The nanobody in this review covers one face of a β-sheet on its target, the NTTRR-F1 domain from the Bacillus subtilis group. The middle of that face is greasy, lined with valine, leucine, isoleucine and phenylalanine side chains. Its rim is more polar, with a lysine on one side and a glutamate-rich loop on another. A binder here has to fill the middle with hydrophobic bulk and match the charges at the edge.

Target sequence: MNNVIVNGGFETGNLTGWAFANTSVINTFAHSGSYSAQFISSQPYAFLGQIVPVVSGQSLIFTVSLGKTGNNPSPQVTIQILFVNSEGEQIEGGQKFIIATGKLPNVSFNTWNEIYRTIETPAEAVNAVVVISKTTFGSVLIDDVSLIESAGGIGPTGPTGATGPTGPTGATGSTGPTG

Starting nanobody: QVQLVESGGGSVQAGGSLRLSCAASGNTEFINNMGWFRQAPGKEREGVAALTVGLGYTYYADSVKGRFTVSLDNAKNTVYLQMNSLKPEDTALYYCAARVPGFFRLSLRESAFDYWGQGTQVTVSA

Here is the predicted structure of the unmutated complex.
């Protein structure tokens, strides 16, 4: 069983392996271990993302734990899993799913929204692009991101979330691979 | 509102190189993709190369792979297109394009981009 997400639990204490905007690692709350990532609540845009290798026809399980802090409603959170072919073009078969505004639990009560989705890797796919993002203000905490081979293709429904504050501008790993 | 200004176009003989620049201004913190398109006389505008801002994924049309490289200077909000081993069929008006926030979309189709520059001419003589 091969998890293709690097540093998905953020236990490095930093965002190594991730592309990001307006995101930081914190140690005040975590779903597991000592660290989680947060989208900066005072920024209207934030994301975390990775480009990972996949095998066409492979069944995958995506998981993530999401939460918020504070009393304000969480922003909408968008999760995208996009597939690209050997030419680097986006192909059909990806998933986009949305956690609505106000739906993330407050992690100060030891409650996280644990999301679990089965994803079929389409023909021709050689990479997946995994992106978690927001486009409005508010608290979002993110932990335990994984994309692994599924044992049986079962996908329970994930629930709901809220927002984190701002990360530094593009200090890490923003250099694109050569195409 | 985003404004894009291309520069670096010109005339060169086949086998030569040019580097195009596209400076972005305005609400640039929300740009998630930047790319280059080209339009030769009498042809439809076609995608050439693009990258995701921050994520760093780059993608190219088959006709330019191995010859062109797209890159970003995030501090200057400037995307570049390094064009090597140029051919007469690369002659075109080259446009910079940008996608602003919402969902990521990895495509060389025009519909994936929201803002466009005025273009810079590249002419490659045989």
């Amino acid at each position: 069983m091969n998890n293709v997400i690097v540093n998905g639990g953020f236990e490095t204490g930093n965002l190594t392996g991730w592309a990001f905007a307006n995101t930081s690692v914190i140690n005040t709350f975590a779903h597991s271990g000592s660290y989680s990532a947060q989208f900066i609540s005072s920024q209207p845009y934030a994301f975390l993302g990775q480009i990972v290798p996949v095998v066409s026809g492979q069944s995958l399980i995506f998981t993530v734990s999401l939460g918020k802090t504070g009393n304000n409603p969480s922003p909408q959170v968008t999760i995208q899993i996009l597939f690209v072919n050997s030419e680097g073009e986006q192909i059909e078969g990806g998933q986009k799913f949305i956690i609505a505004t106000g739906k993330l639990p407050n992690v100060s009560f030891n409650t996280w929204n644990e999301i679990y989705r089965t994803i079929e890797t389409p023909a021709e796919a050689v990479n997946a692009v995994v992106v978690i993002s927001k486009t409005t203000f508010g608290s979002v905490l993110i932990d335990d991101v994984s994309l692994i081979e599924s044992a049986g293709g079962i996908g329970p429904t994930g629930p709901t979330g809220a927002t984190g504050p701002t990360g530094p501008t593009g200090a890490t790993g923003s250099t694109g691979p050569t195409g | 509102q985003v404004q894009l200004v291309e520069s670096g176009g010109g005339s060169v003989q086949a086998g030569g190189s040019l580097r195009l620049s596209c400076a972005a201004s305005g609400n640039t913190e929300f740009i998630n993709n930047m790319g280059w398109f080209r339009q030769a006389p009498g042809k439809e505008r076609e995608g050439v190369a693009a990258l995701t801002v921050g994520l760093g994924y780059t993608y190219y049309a088959d006709s330019v792979k191995g010859r062109f490289t797209v890159s970003l200077d995030n501090a200057k909000n400037t995307v570049y297109l390094q064009m090597n081993s140029l051919k007469p069929e690369d002659t075109a008006l080259y446009y910079c394009a940008a996608r602003v926030p919402g969902f990521f979309r990895l495509s060389l189709r025009e519909s994936a981009f929201d803002y466009w520059g005025q273009g810079t001419q590249v002419t490659v003589s045989a």

Both chains are numbered sequentially from their first residue. All structures here are models, and whether a mutation helped, hurt or did nothing was also judged by computation, not at the bench.

In the starting model, the third binding loop (CDR3) of the binder does most of the work. Its Phe104 lies against target Phe47 and Val131, its Leu106 against target Leu82, Gln90 and Val129, and its Phe103 against target Thr78 and Lys96. From CDR2, binder Leu55 touches target Ala19 and Gly49, and binder Tyr57 reaches target Ile51, Val84 and Gly88. From CDR1, binder Phe30 sits on target Pro44 and Tyr45. This design was the first baseline, meaning the best design so far.

## Candidate 1: positions 55, 104 and 106

This candidate carried leucine 55 to isoleucine, phenylalanine 104 to tyrosine and leucine 106 to glycine. Together they likely make a much looser binder than the baseline. The model no longer placed the binder reliably, so no new contacts can be read. Glycine 106 removes the whole side chain that had covered target Leu82 and Val129, which may have contributed, but the three mutations cannot be separated. The baseline stayed as it was.

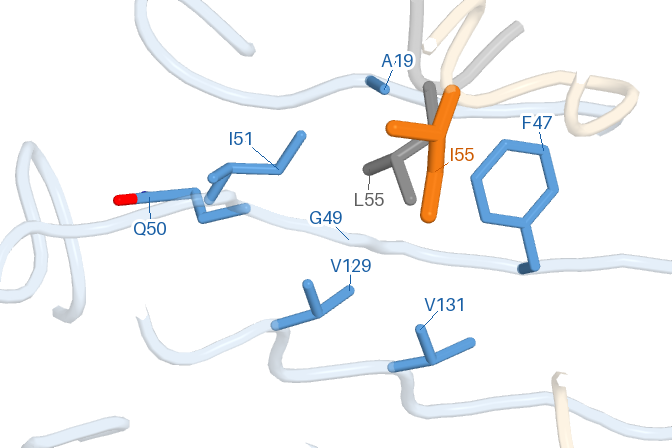
Leucine 55 to isoleucine, with the old side chain in gray, the new one in orange and target residues, including Ala19, Phe47 and Gly49, in blue. Only one of the repeated predictions is pictured each time, with dashes for its possible hydrogen bonds; some don't hold up in repeat predictions, and the text doesn't count them.

## Candidate 2: positions 56 and 103

Glycine 56 to aspartate, in CDR2, was paired with phenylalanine 103 to glutamate, in CDR3. Following these mutations, the complex with the target is predicted to be about equally stable. Phe103 had rested on target Thr78 and Lys96. Glu103 instead touched target Gln80 and Lys96 and formed a salt bridge with the lysine, while Asp56 met target Thr175. The binder also shifted slightly. Opposite charges suit each other at Lys96, and that may have offset the lost aromatic surface. The baseline was unchanged.

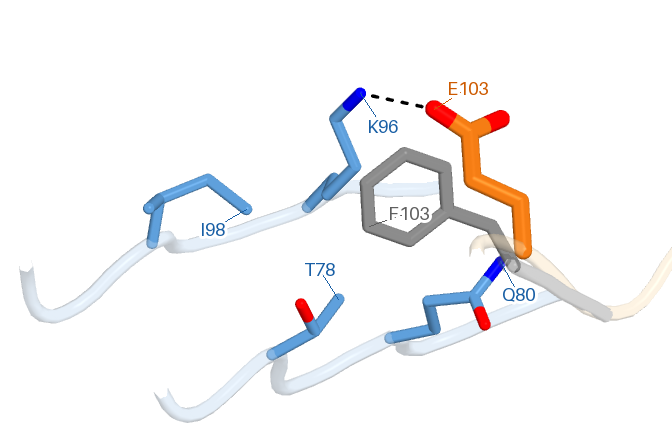
Phenylalanine 103 to glutamate, beside target Thr78, Gln80, Lys96 and Ile98.

## Candidate 3: positions 55 and 102

The variant with leucine 55 to phenylalanine and glycine 102 to alanine was built from the starting design. Toward the target, it is predicted to be neither clearly stronger nor clearly weaker. Phe55 spread well beyond Leu55's footprint, covering target Ala19, Phe47, Gly49, Gln50, Ile51, Val129 and Val131. Ala102 touched target Thr135, and its backbone hydrogen-bonded to target Ser133. Binder Phe103 let go of target Thr78, but that alone does not explain why so much added contact brought no predicted gain. Neither mutation was carried forward.

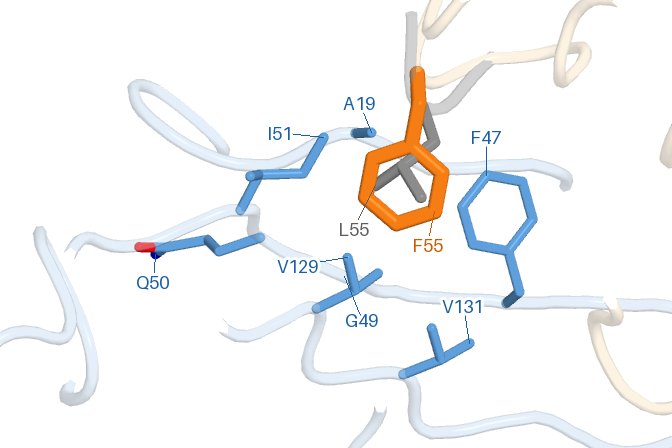
Leucine 55 to phenylalanine, over target residues including Ala19, Phe47, Ile51, Val129 and Val131.

## Candidate 4: positions 29, 103 and 106

Glutamate 29 to isoleucine, phenylalanine 103 to threonine and leucine 106 to threonine likely make the binder neither tighter nor looser than the baseline. Ile29 stayed at the fringe of the interface. Thr103 moved from target Thr78 and Lys96 to Gln80. Thr106 gave up its packing on target Leu82 and Val129, but its side chain gained a hydrogen bond to the backbone of target Gln90, and its own backbone bond there survived. That new polar contact may have paid for some of the lost greasy surface. The baseline stood.

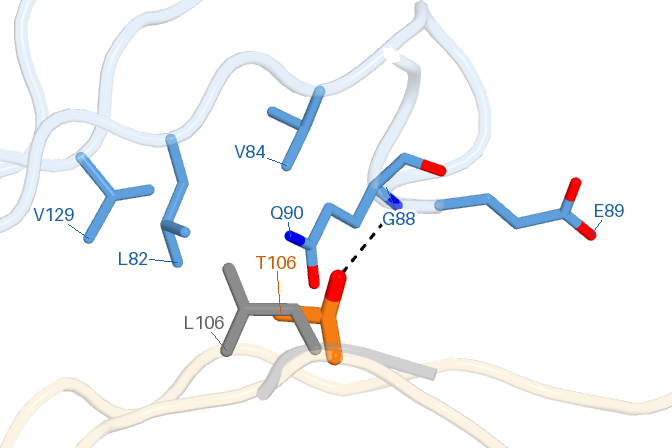
Leucine 106 to threonine, near target Leu82, Val84, Gly88, Glu89, Gln90 and Val129.

## Candidate 5: positions 29, 102 and 104

The next set was glutamate 29 to threonine, glycine 102 to proline and phenylalanine 104 to threonine. Following these mutations, the complex is predicted to be far less stable. Phe104 had covered target Phe47 and Val131, while Glu29 and Gly102 had only grazed target Tyr45 and Thr135. The modelled pose was again unreliable. Threonine offers much less hydrophobic surface than phenylalanine, and proline restricts the backbone. Either could plausibly be at fault. The baseline was kept.

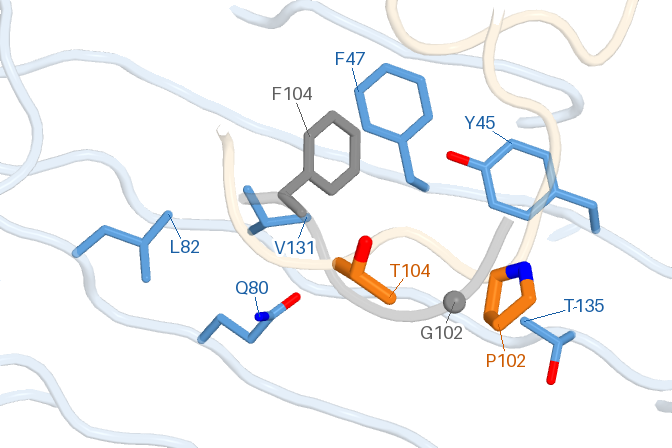
Glycine 102 to proline and phenylalanine 104 to threonine, near target Tyr45, Phe47, Gln80, Leu82, Val131 and Thr135.

## Candidate 6: positions 53, 101 and 103

The variant with valine 53 to isoleucine, proline 101 to glycine and phenylalanine 103 to glutamate was built from the starting design. Toward the target, it is predicted to be the stronger binder. Ile53, like Val53, only brushed target Phe47. Gly101 kept just a light touch on target Tyr45 and Thr135, where Pro101 had packed on the tyrosine. Glu103 again paired with target Lys96 and touched Gln80. The binder shifted, and Leu55 lost target Ala19. The salt bridge is a likely contributor, but it had brought no clear gain alongside Asp56, so the credit belongs to the set. All three mutations entered the new baseline.

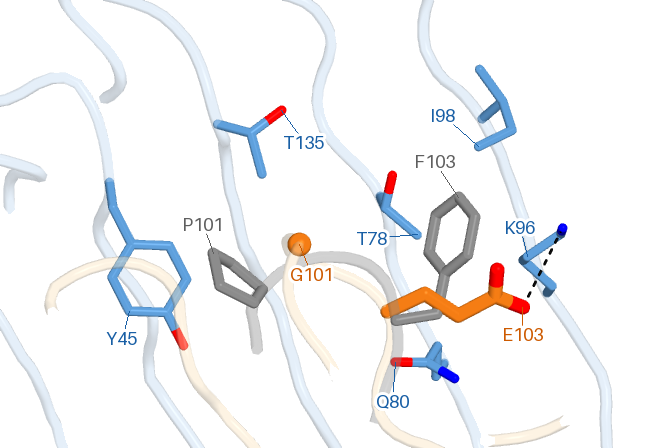
Proline 101 to glycine and phenylalanine 103 to glutamate, near target Tyr45, Thr78, Gln80, Lys96, Ile98 and Thr135.

## Candidate 7: position 30

Phenylalanine 30 to serine, a single mutation in CDR1, likely makes the binder neither tighter nor looser than the new baseline. Phe30 had rested on target Pro44 and Tyr45, while the small, polar Ser30 kept only the tyrosine. The aromatic ring therefore seems to add little at this edge of the site. The baseline kept Phe30.

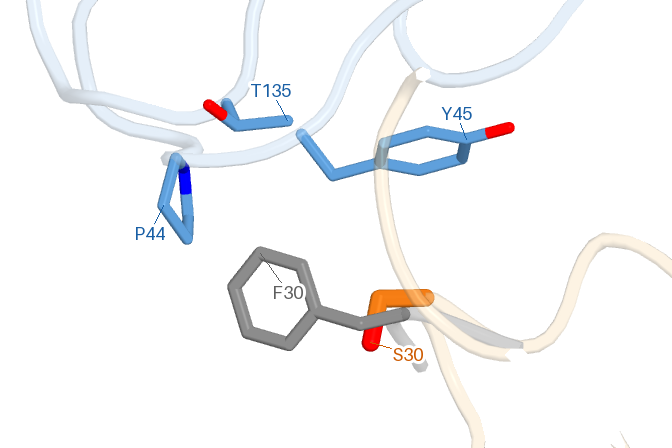
Phenylalanine 30 to serine, beside target Pro44, Tyr45 and Thr135.

## Candidate 8: positions 53, 55 and 102

This candidate combined isoleucine 53 to tryptophan, leucine 55 to methionine and glycine 102 to tyrosine. Following these mutations, the complex is predicted to be less stable. Met55 reached more of the greasy patch, including target Ile51, Val129 and Val131. Trp53, however, found no steady partner, and Tyr102 touched target Thr135 while the backbone bond from position 102 to target Ser133 disappeared. The binder shifted, and Tyr57 lost its hydrogen bond to the backbone of target Gly88. Two bulky newcomers may have forced that rearrangement. The baseline was retained.

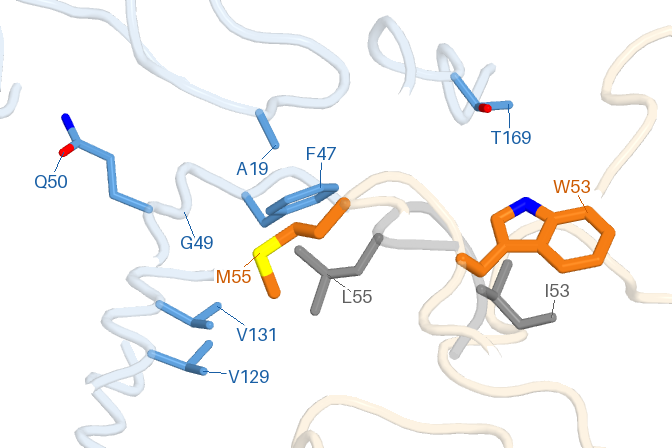
Isoleucine 53 to tryptophan and leucine 55 to methionine, near target residues including Ala19, Phe47, Gly49, Val129 and Val131.

## Candidate 9: position 106

The leucine 106 to arginine variant was built from the baseline with this one change. Toward the target, it is predicted to be by far the weaker binder. Leu106 had sat on target Leu82 and Gln90, with a backbone hydrogen bond to Gln90. With arginine, the model gave no dependable placement. A likely reason is that a positive charge is costly to bury beside hydrophobic side chains. The baseline kept Leu106.

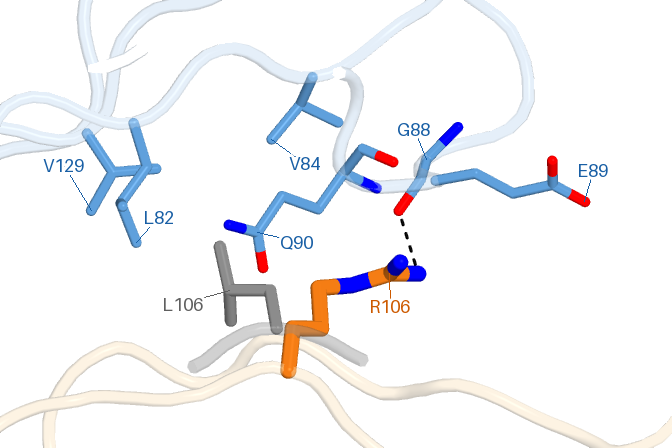
Leucine 106 to arginine, near target Leu82, Val84, Gly88, Glu89, Gln90 and Val129.

## Candidate 10: positions 104 and 106

Phenylalanine 104 to glutamate with leucine 106 to isoleucine likely makes the binder neither tighter nor looser than the baseline. Glu104 kept its backbone bond to target Gln80 and its contact with Val131, but gave up Phe47. Ile106 exchanged target Leu82 for Val84 and kept Gln90. The binder shifted, and its Lys65 regained a hydrogen bond to the backbone of target Glu87. The contacts do not fully explain why a charge was tolerated at 104. The baseline did not change.

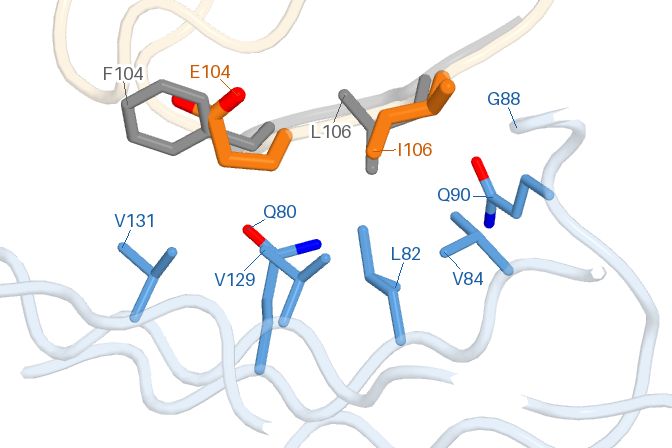
Phenylalanine 104 to glutamate and leucine 106 to isoleucine, near target residues including Gln80, Leu82, Val84, Gln90 and Val131.

## Candidate 11: positions 30 and 106

Phenylalanine 30 to tyrosine was joined by leucine 106 to asparagine. Following these mutations, the complex is predicted to be far less stable. Tyr30 only skimmed target Pro44. Asn106 hydrogen-bonded through its side chain to the backbone of target Gly88 and kept the backbone bond to Gln90, but no longer covered Leu82. The polar amide is probably a poor substitute for leucine's greasy surface, though Tyr30 may share the blame. The baseline was unchanged.

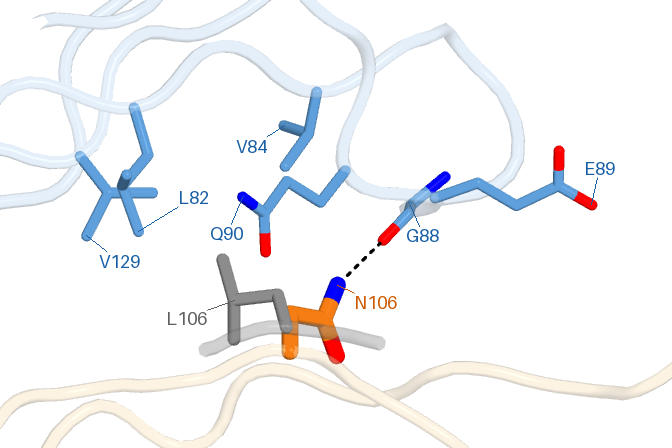
Leucine 106 to asparagine, near target Leu82, Val84, Gly88, Glu89, Gln90 and Val129.

## Candidate 12: position 55

The leucine 55 to phenylalanine variant was built from the baseline, this time with no companion. Toward the target, it is predicted to be the stronger binder. Leu55 had touched only target Phe47 and Gly49. Phe55 kept both and added Ala19, Gln50, Ile51, Val129 and Val131. A broad aromatic ring suits this hydrophobic patch, and here the gain can be assigned to the one mutation, in this background. Phe55 joined the baseline.

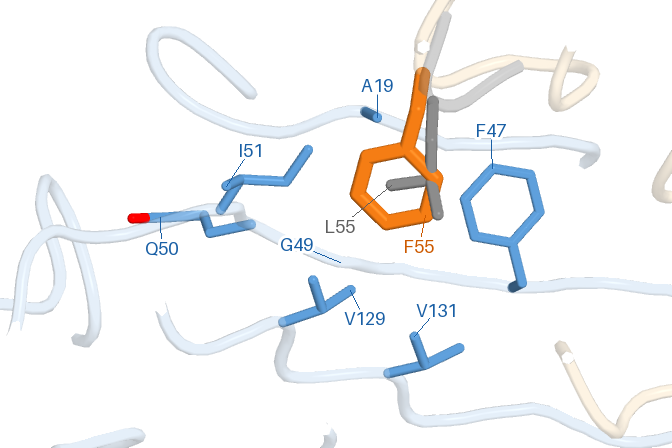
Leucine 55 to phenylalanine, over target Ala19, Phe47, Gly49, Gln50, Ile51, Val129 and Val131.

## Candidate 13: positions 102 and 106

Glycine 102 to alanine and leucine 106 to phenylalanine together likely make a tighter binder than the baseline. Ala102 kept the backbone bond to target Ser133 and added contact with Thr78. With Phe55 in place, Leu106 had been holding on mainly through its backbone bond to target Gln90. Phe106 kept that backbone link and covered target Ile51, Leu82, Val84 and Val129. The larger hydrophobic surface probably helped, although the pair was not separated. Both mutations were carried forward.

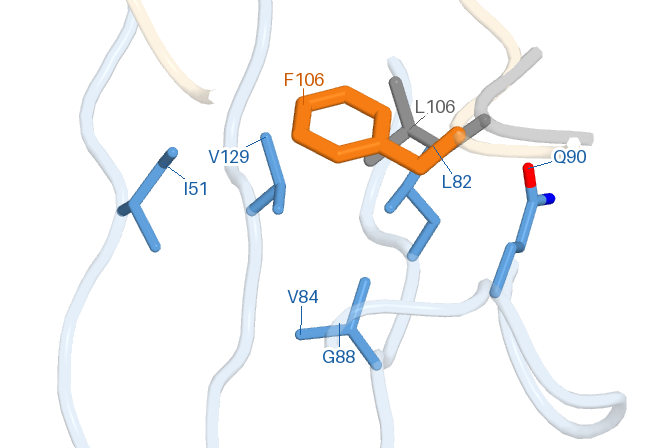
Leucine 106 to phenylalanine, near target Ile51, Leu82, Val84, Gly88, Gln90 and Val129.

## Candidate 14: position 30

Phenylalanine 30 to serine was tried again, alone, on the updated baseline. Following this mutation, the complex is predicted to be about equally stable. Phe30 now touched target Pro44, Tyr45 and Thr135, and Ser30 kept only Tyr45. As before, the lost contact seems to carry little weight. Phe30 stayed.

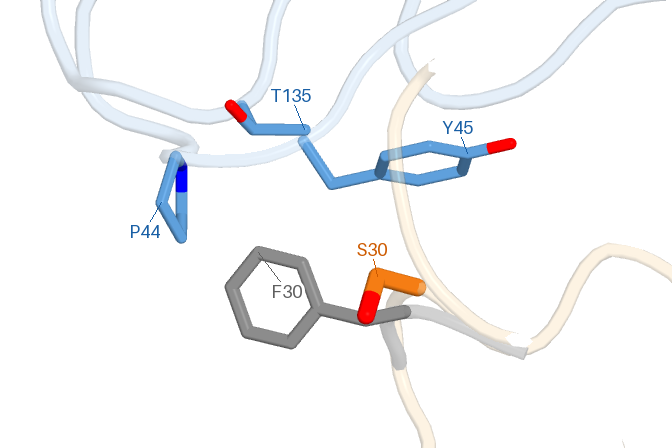
Phenylalanine 30 to serine on the updated baseline, beside target Pro44, Tyr45 and Thr135.

## Candidate 15: positions 29, 31 and 112

The variant with glutamate 29 to phenylalanine, isoleucine 31 to valine and alanine 112 to aspartate was built from the baseline. Toward the target, it is predicted to be the weaker binder. Phe29 grazed target Pro44 and Tyr45 much as Glu29 had, and positions 31 and 112 had no steady target contact before or after. The binder shifted, but the contacts do not explain the decline. None of the three was kept.

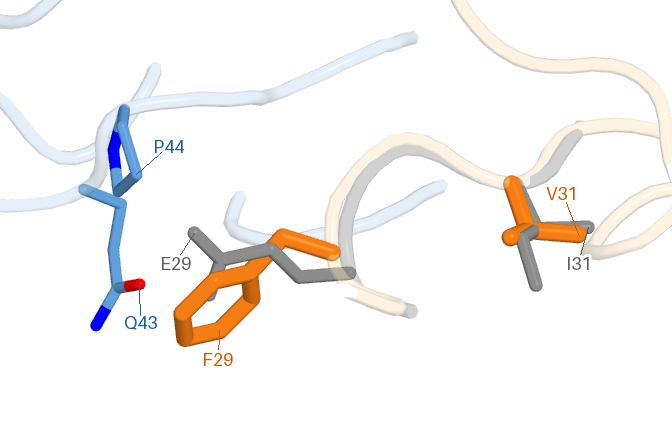
Glutamate 29 to phenylalanine and isoleucine 31 to valine, near target Gln43 and Pro44.

## Candidate 16: positions 29, 30 and 105

Glutamate 29 to phenylalanine, phenylalanine 30 to serine and arginine 105 to serine likely make the binder neither tighter nor looser than the baseline. Phe29 now packed on target Pro44 and Tyr45, partly replacing what Ser30 gave up, and Ser105 gained a hydrogen bond to target Gln90. These small exchanges may simply have balanced. The baseline stayed as it was.

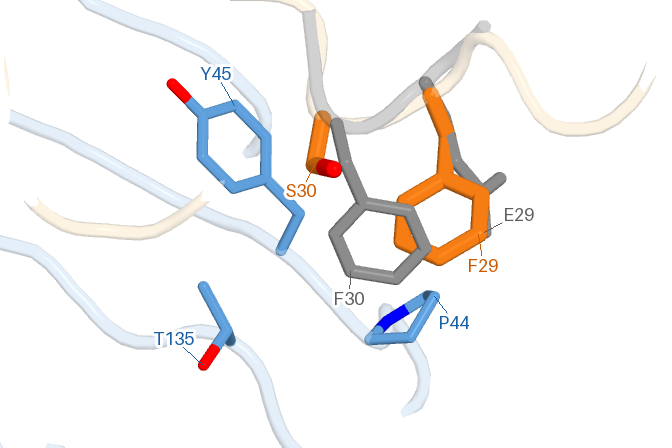
Glutamate 29 to phenylalanine and phenylalanine 30 to serine, near target Pro44, Tyr45 and Thr135.

## The design that came through

The best design was therefore candidate 13, which carries isoleucine 53, phenylalanine 55, glycine 101, alanine 102, glutamate 103 and phenylalanine 106. It is predicted to bind far more strongly than the starting nanobody, and its modelled interface is confident.

Final nanobody: QVQLVESGGGSVQAGGSLRLSCAASGNTEFINNMGWFRQAPGKEREGVAALTIGFGYTYYADSVKGRFTVSLDNAKNTVYLQMNSLKPEDTALYYCAARVGAEFRFSLRESAFDYWGQGTQVTVSA

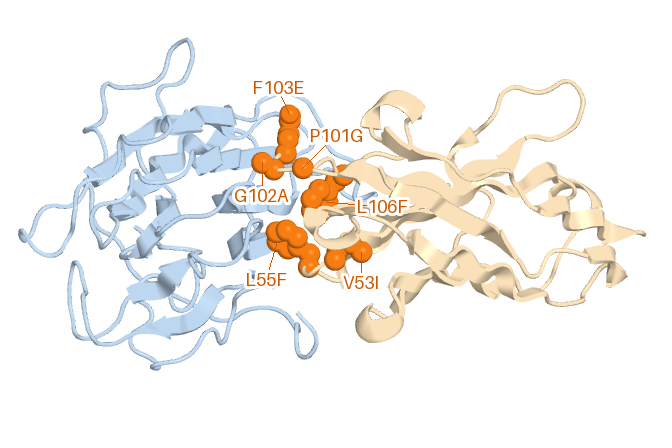
The whole final complex, with the target in pale blue, the binder in pale orange and the side chains that differ from the start as orange spheres.

## What this target wants from a binder

The predictions favor a broad hydrophobic contact on the middle of the sheet. Position 55 is the clearest case: phenylalanine, tested alone, improved on leucine, although an earlier pairing with alanine 102 in the starting design showed no gain. Position 106 also favors hydrophobic bulk. Phenylalanine arrived there with a predicted gain, shared with alanine 102, while arginine alone was severely damaging. Glycine and asparagine appeared there only in failed combinations, and threonine and isoleucine in combinations that held level.

At position 103, glutamate suits target Lys96, though its own contribution was never isolated. Position 102 seems best kept small: alanine was part of a gain, while tyrosine and proline appeared in sets that lost ground. Phenylalanine 104 is a sensible residue to keep, since tyrosine and threonine came with failures, but the level result with glutamate leaves its importance uncertain. Position 30 is forgiving, as serine cost nothing noticeable in either background.

Above all, the predictions advise against placing a positive charge at 106, and they give reason for caution about bulk at 53 and 102. Binder Asp62 also sits near target Glu87, a pairing of like charges that no candidate tested and a reasonable place to look next.